# Nanobody design against a Morganellaceae DUF29 protein

The target was a DUF29 domain-containing protein from Morganellaceae.

Target sequence: MSNASKMYHHIKEHIESVRKVSRTGFVENGVTDMVINRACLILSLEYLLSDYRQKHSTVFNALNGKDALIHLVINKYNWLISDVRKMSLNDLLLAITDELSFTKLPDECKNFLSSIHYDKYHNCFEDFPDEEWDTSISQLYL

Starting nanobody (both chains numbered sequentially): QVQLQESGGGLVQAGGSLRLSCAASGSSISNDDVGWYRQAPGKQREFVAISDGVTAKYAGSVKGRFTISRDNAKNTVYLQMNSLEPEDTAVYYCNVFNVDNSYWGQGTQVTVSA

The two are predicted to dock like this:
Amino acid sequence: MSNASKMYHHIKEHIESVRKVSRTGFVENGVTDMVINRACLILSLEYLLSDYRQKHSTVFNALNGKDALIHLVINKYNWLISDVRKMSLNDLLLAITDELSFTKLPDECKNFLSSIHYDKYHNCFEDFPDEEWDTSISQLYL
Amino acid sequence: QVQLQESGGGLVQAGGSLRLSCAASGSSISNDDVGWYRQAPGKQREFVAISDGVTAKYAGSVKGRFTISRDNAKNTVYLQMNSLEPEDTAVYYCNVFNVDNSYWGQGTQVTVSA
């Protein structure tokens, strides 16, 4: 399977671990859809930030982890860094909703998302715990 | 439906080696990806290794010491664990997955004494 598929599986497993979703036995269908939606969001975000780092990082600042997202928001809106650093992950993702549109995503990500029919999964978790986004996962695949 | 059964766990002294096996039944796993995860008491489940049969990826804490492999003729996944440390003590779970499905074994205990 592709790197996108392996990373998606790893991200999905991590979400299930954080949310304490049973990996053996019964899982509610609504929870399954929300996990898939969240995994697709994090996958898309990691591909977006990987491209962003390639264009904007320097030998002095690799824009590791969440710093790439913070820098993207500052660069897009010219808001104060101190204000952006206080924003929740949900608010940061809201601010970049247009950057996560399907047509803007890298081809490898788009091809994978299409292959699983990602657009069928509309149910979303209302909260976004910081630990659900493990930024070290993408380092294995991107 | 794929059913997975891990074996090969046990008690070993630090610096020792173990080889875990994960036998699959029900369907061939030759076209699936495989992985190993572990969970120590009171901790979250932790990624160990993943492979598509051509390449493999490892957690930083086990890289260079652990090797994931498979034997498609035996429908079996392996984890070779060398240079074991007490911190490797956990229940180890085999995972087989594709785009549509993810299957897990029941786990096998590995205990590494100082």
């Amino acid at each position: 399977m592709s790197n996108a598929s392996k990373m998606y599986h790893h991200i999905k497993e991590h979400i299930e671990s954080v949310r304490k979703v049973s990996r053996t036995g019964f899982v509610e269908n609504g929870v399954t859809d929300m996990v898939i939606n969240r995994a697709c969001l994090i996958l898309s975000l990691e591909y977006l930030l990987s491209d962003y780092r390639q264009k904007h990082s320097t030998v002095f600042n690799a824009l590791n982890g969440k710093d790439a997202l913070i820098h993207l928001v500052i660069n897009k809106y010219n808001w104060l860094i101190s204000d952006v650093r206080k924003m929740s992950l949900n608010d940061l993702l809201l601010a970049i909703t247009d950057e996560l549109s399907f047509t803007k995503l890298p081809d490898e990500c788009k091809n994978f998302l299409s292959s699983i029919h990602y657009d069928k999964y509309h149910n979303c978790f209302e909260d976004f715990p910081d630990e659900e986004w493990d930024t070290s996962i993408s380092q294995l695949y991107l | 439906q794929v059913q997975l059964q891990e074996s090969g766990g046990g008690l070993v002294q630090a610096g020792g080696s173990l080889r875990l096996s994960c036998a699959a039944s029900g369907s061939s796993i030759s076209n699936d990806d495989v992985g190993w995860y572990r969970q120590a008491p009171g901790k979250q489940r932790e990624f160990v290794a993943i492979s598509d049969g051509v390449t493999a990826k490892y957690a930083g804490s086990v890289k260079g010491r652990f090797t994931i492999s498979r034997d498609n003729a035996k429908n079996t996944v392996y984890l070779q664990m060398n240079s074991l440390e007490p911190e490797d003590t956990a229940v180890y779970y085999c995972n087989v997955f594709n785009v549509d499905n993810s299957y897990w074994g029941q786990g096998t205990q590995v205990t590494v004494s100082a």

None of these binders was made or tested; all structures and binding effects are predictions.

## Round 1: D52->E and V99->R

The variant with D52->E in CDR2 and V99->R in CDR3 was predicted to be a much poorer binder than the starting design. Binder D52 had formed a salt bridge with target K6, while V99 grazed target M1 and I116. The variant had no reliable pose, so neither the longer acid nor the bulky cation could be singled out.

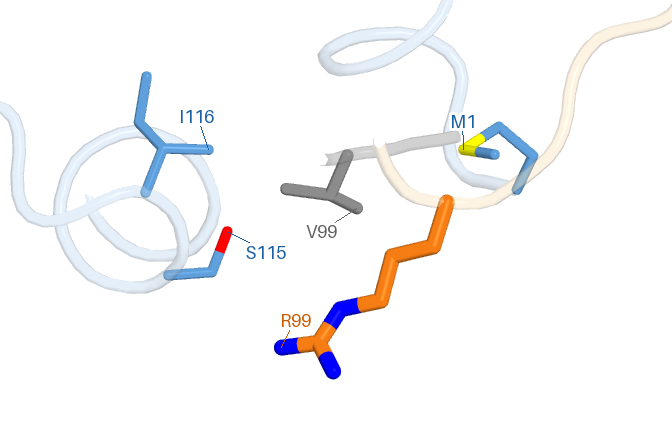
V99->R near target M1, S115 and I116, with the old side chain gray, the new one orange and target residues blue. The close-ups each come from a single predicted structure, whose polar contacts are dashed; the text follows the consensus of the predictions, so the two can differ.

## Round 2: I50->P

Per the model, I50->P in CDR2 moved binding sharply down from the running best. The isoleucine had packed against target K6 and Y141, and the variant could not be placed confidently. Proline offers less reach and no backbone NH, so it may have disturbed both that packing and the binder's strand.

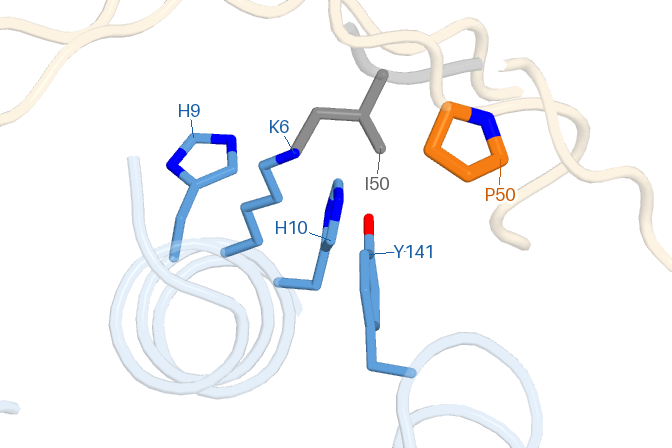
I50->P with target K6, H9, H10 and Y141.

## Round 3: N98->E

N98->E in CDR3 strongly favored predicted binding, and this variant became the running best. The residue itself only traded a glancing contact with target M1 for one with H9, but the whole pose shifted. Binder D33 and F97 stopped packing on target M1, and D33, in CDR1, gained a hydrogen bond to target S5, another to the K6 backbone, and packing on H9. The benefit probably came from this reseating against the target's helix.

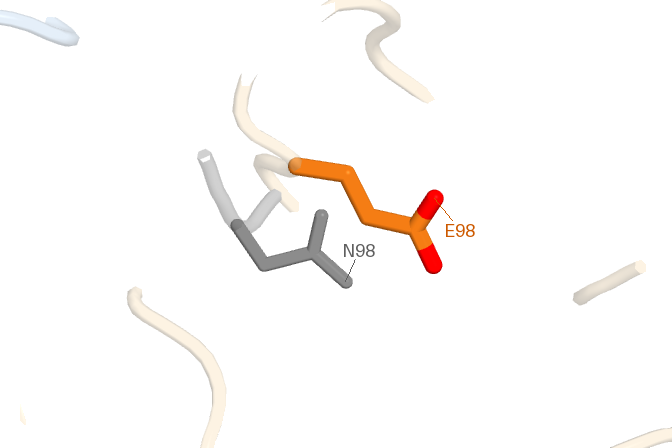
N98->E, with the old binder overlaid on the new pose and no target residue near enough to draw.

## Round 4: K57->R

With K57->R in CDR2, the binder likely ranked far below the running best. Arginine kept lysine's hydrogen bond to the target L140 backbone and its packing on Y141, and added a hydrogen bond to N3. However, it stopped packing on L140. Binder D33 also lost its bond to the target K6 backbone, and D52 its packing on K6, suggesting that the larger head group unsettled neighboring contacts.

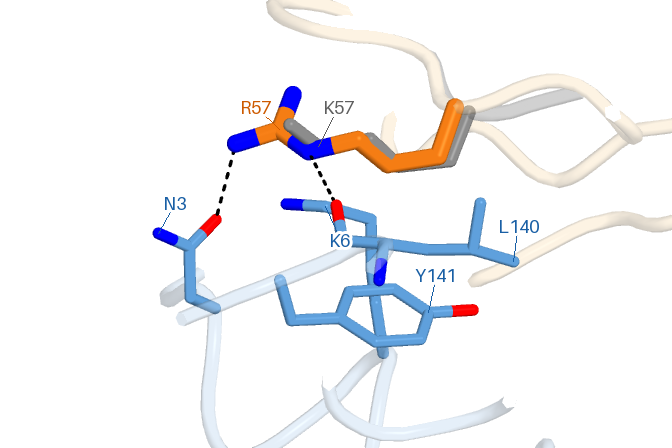
K57->R with target N3, K6, L140 and Y141.

## Round 5: D33->A and D100->A

With D33->A in CDR1 and D100->A in CDR3, predicted binding was far weaker than for the running best, and no dependable pose emerged. Binder D33 had hydrogen-bonded to target S5, H9 and the K6 backbone, whereas D100 only brushed target K12, T32, I36 and Y121. Removing the D33 carboxylate looked the costlier change, though it was never tested alone.

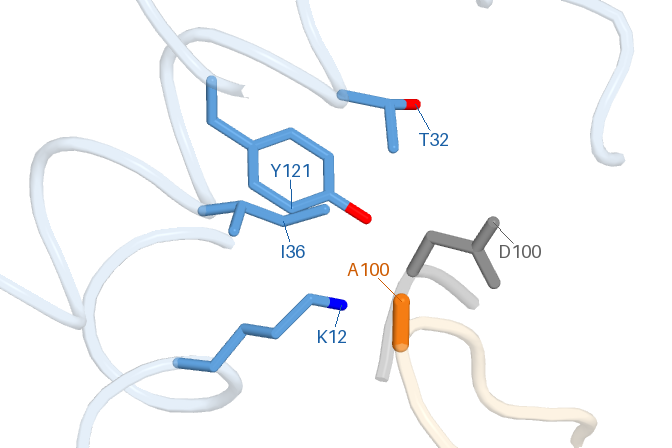
D100->A, overlaid on the earlier pose, with target K12, T32, I36 and Y121.

## Round 6: V54->N and F97->K

Judged against the running best, V54->N in CDR2 with F97->K in CDR3 greatly diminished predicted binding. Binder V54 had made no consistent contact, but F97 had rested on target H9. A flexible cation is plausibly a poor substitute for a ring against histidine, although two changes and an uncertain pose left the cause open.

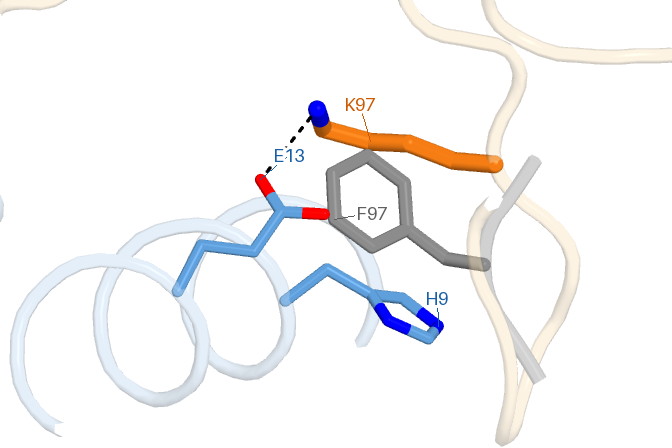
F97->K with target H9 and E13.

## Round 7: D32->P and D100->E

The variant with D32->P in CDR1 and D100->E in CDR3 behaved as an improved binder in the model and became the running best. Binder position 32 had no stable target contact before or after. Where D100 had only skimmed the surface, E100 packed on target I36 and Y121, hydrogen-bonded to Y121, and made a backbone hydrogen bond to K12. The extra methylene seemed to supply useful reach, but proline may also have helped by stiffening CDR1.

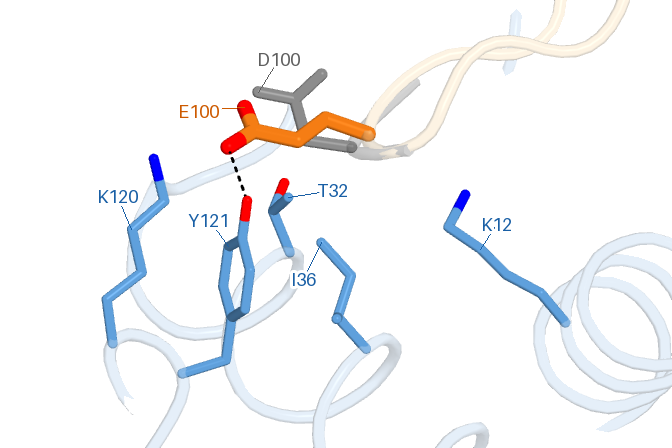
D100->E with target K12, T32, I36, K120 and Y121.

## Round 8: D52->I and F97->M

After D52->I and F97->M, modelled binding fell well below the running best, with no trustworthy pose. Binder D52 had packed and formed a salt bridge with target K6, and isoleucine cannot pair with that charge. Methionine kept position 97 hydrophobic but removed the ring that had lain against target H9. Either loss could have been responsible.

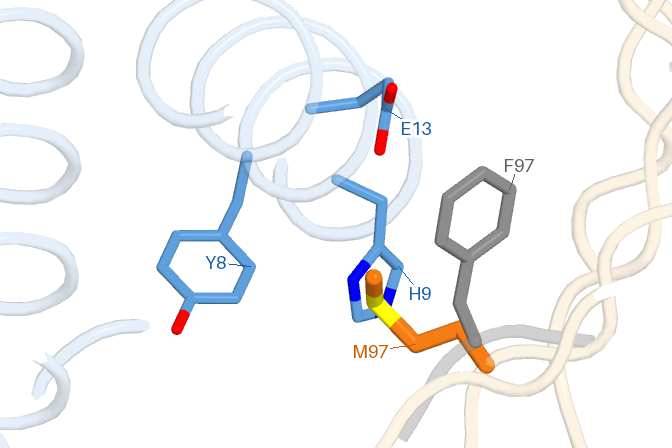
F97->M, overlaid on the earlier pose, with target Y8, H9 and E13.

## Round 9: S51->E

S51->E in CDR2 heavily disfavored predicted binding. Like serine, glutamate made only slight contact with target K6, forming no salt bridge. Binder R45 gained a salt bridge to target E13, while binder K57 and V99 gained packing on target K6 and Y121, respectively. These apparently could not offset two lost hydrogen bonds: binder D33 to the target K6 backbone, and binder E100 to target K12.

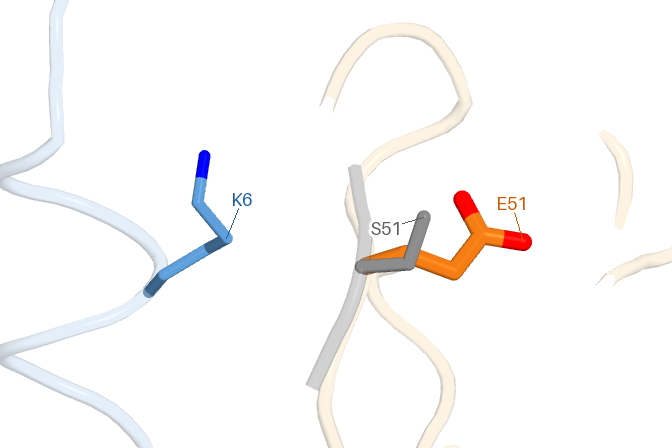
S51->E beside target K6.

## Round 10: T55->P

With T55->P in CDR2, the binder likely ranked far behind the running best. Threonine had hydrogen-bonded to target K6, and the variant had no well-defined pose. Proline has no hydroxyl and restricts the backbone, so it may have cost both the bond and the loop's shape.

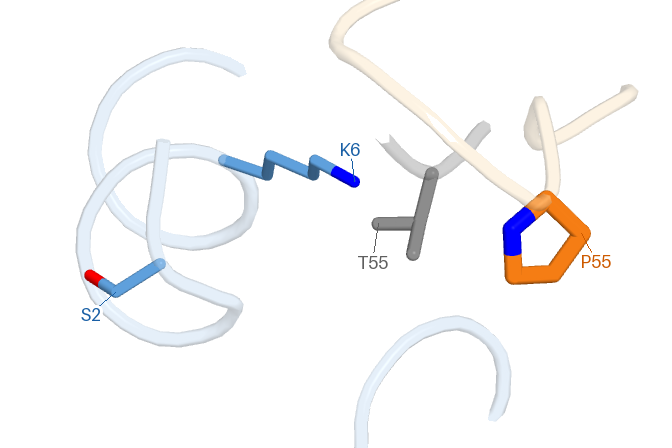
T55->P with target S2 and K6.

## Round 11: I50->L and Y58->R

With I50->L and Y58->R in CDR2, computed binding was much weaker than for the running best. Binder I50 had packed on target K6 and Y141, while Y58 lay just within reach of target L140. Leucine's different branching might have fitted badly, but without a credible pose its effect could not be separated from arginine's.

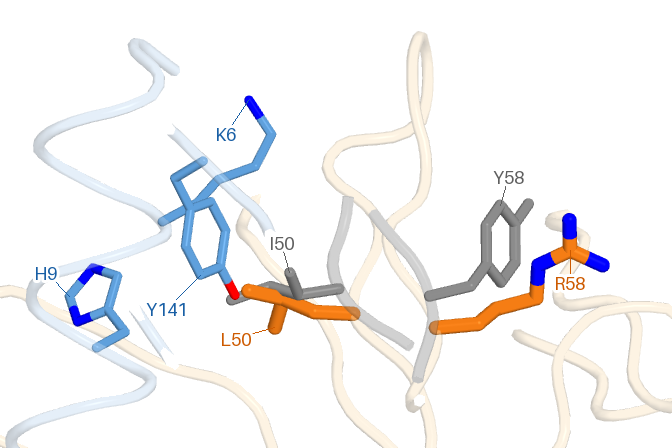
I50->L and Y58->R with target K6, H9 and Y141.

## Round 12: S51->D

Compared with the running best, S51->D reduced predicted binding steeply. Serine's faint contact with target K6 disappeared, as did binder D33's bond to the K6 backbone. Both acids had now fared badly here, suggesting that extra charge or bulk at position 51 disturbed the binder's seating despite the nearby target lysine.

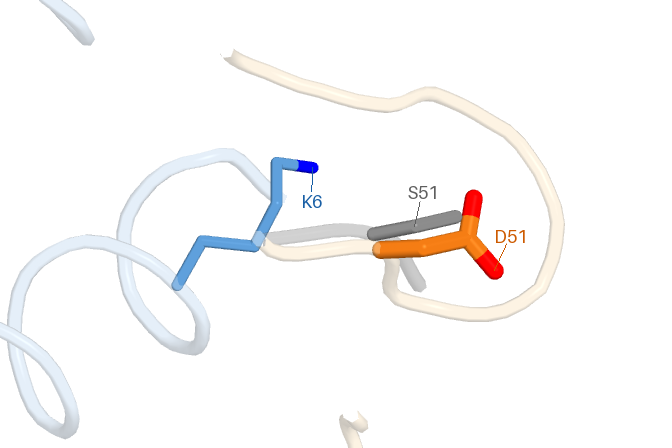
S51->D beside target K6.

## Round 13: I50->V

Variant I50->V behaved as a badly compromised binder in the model. Valine still packed on target K6 and Y141, and binder R45 gained the salt bridge to target E13. Yet the same D33 and E100 hydrogen bonds were lost as in round 9. Together with the proline and leucine variants, this suggested that isoleucine's exact shape helped position the binder.

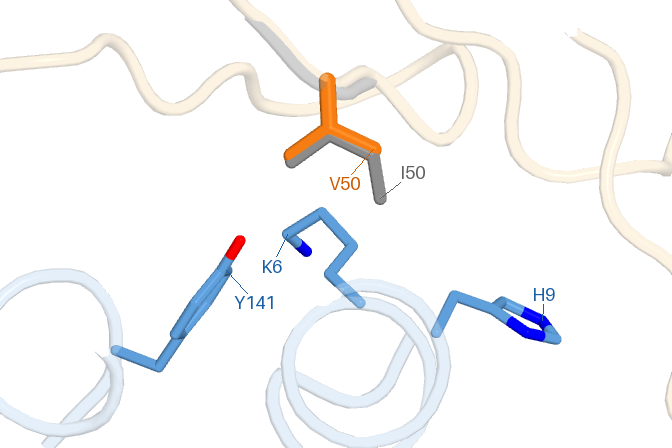
I50->V with target K6, H9 and Y141.

## Round 14: T55->V and F97->W

Per the model, T55->V with F97->W sent binding far below the running best. Valine lost threonine's hydrogen bond to target K6. Tryptophan kept the packing on target H9, hydrogen-bonded to it and reached Y8, and binder R45 again paired with target E13. However, binder D33 lost its H9 packing and K6 backbone bond, and E100 its bond to target K12. The larger ring may have crowded D33, though the missing hydroxyl could matter as much.

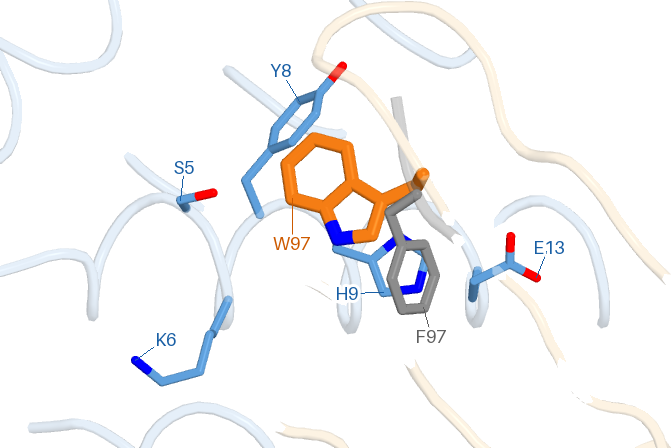
F97->W with target S5, K6, Y8, H9 and E13.

## Round 15: K57->R and V99->T

K57->R together with V99->T strongly disfavored predicted binding and left the pose unresolved. Binder K57 had engaged target L140 and Y141, while V99 packed on target I116 and made a backbone hydrogen bond to Y8. Threonine would put a hydroxyl at that hydrophobic contact, but arginine had already done poorly alone, so threonine's share was unclear.

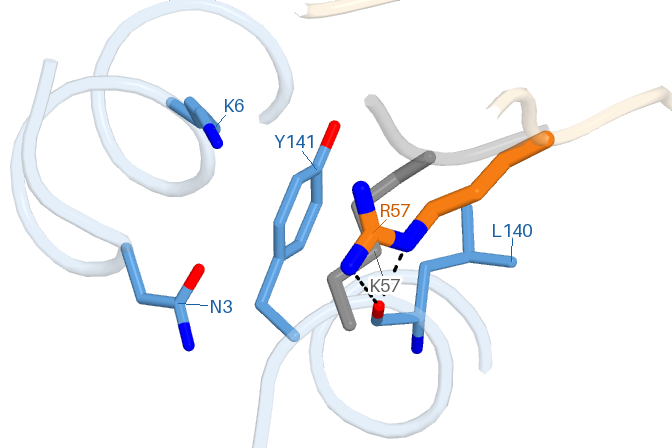
K57->R with target N3, K6, L140 and Y141.

## Round 16: K57->V and S102->T

With K57->V in CDR2 and S102->T in CDR3, the binder likely ranked above the running best, and both changes were kept. Valine gave up the hydrogen bond to the target L140 backbone, but still packed on L140 and Y141 and added K6. A compact, uncharged side chain may suit this hydrophobic patch beside a lysine. Binder T102 lightly touched target K12 and E13, where serine had no lasting contact, so it may have contributed too.

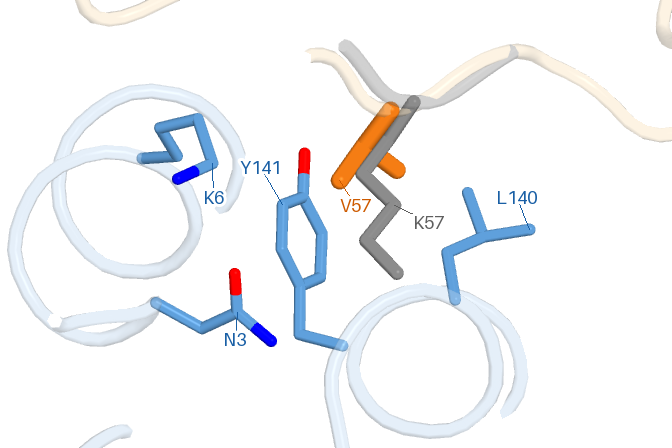
K57->V with target N3, K6, L140 and Y141.

## The final design

The round 16 design was the best overall, carrying D32->P, K57->V, N98->E, D100->E and S102->T. It had a confidently modelled interface and was predicted to bind far better than the start.

Final sequence: QVQLQESGGGLVQAGGSLRLSCAASGSSISNPDVGWYRQAPGKQREFVAISDGVTAVYAGSVKGRFTISRDNAKNTVYLQMNSLEPEDTAVYYCNVFEVENTYWGQGTQVTVSA

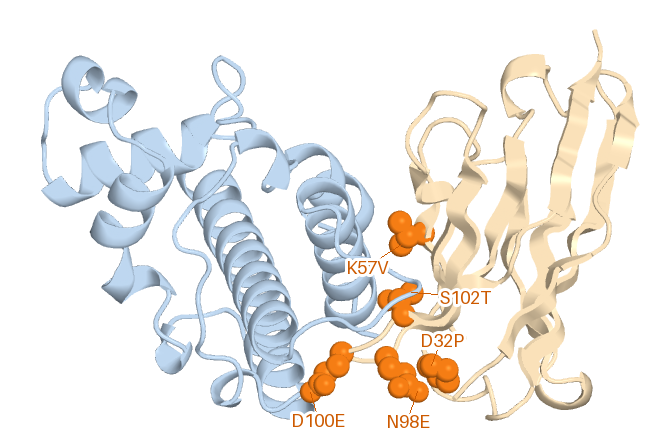
The final complex, with the target pale blue, the binder pale orange and side chains that differ from the start shown as orange spheres.

## What this target wants from a binder

The predictions favored a binder anchored around target K6 and H9. On the binder, that meant aspartate at 33 for hydrogen bonds, aspartate at 52 for the K6 salt bridge, a threonine hydroxyl at 55, and phenylalanine at 97 against H9. Glutamate at 98 favored this pose while making little contact itself.

Binder I50, V57 and framework F47 covered the target's L140/Y141 patch, while V99 met target I116 and E100 reached target I36 and Y121. Framework Y37 and W104 packed on target E13, and R45 and W104 on target R23, though no framework residue was varied. The preferences at binder 33, 52, 57 (valine), 97, 99 and 100 rested on paired changes and are less certain.

The predictions argued against acids at binder 51, arginine at 57, proline at 55, and replacing I50, even conservatively. Added contacts, including the salt bridge from binder R45 to target E13, never rescued a variant that lost binder D33's hydrogen bond to the target K6 backbone.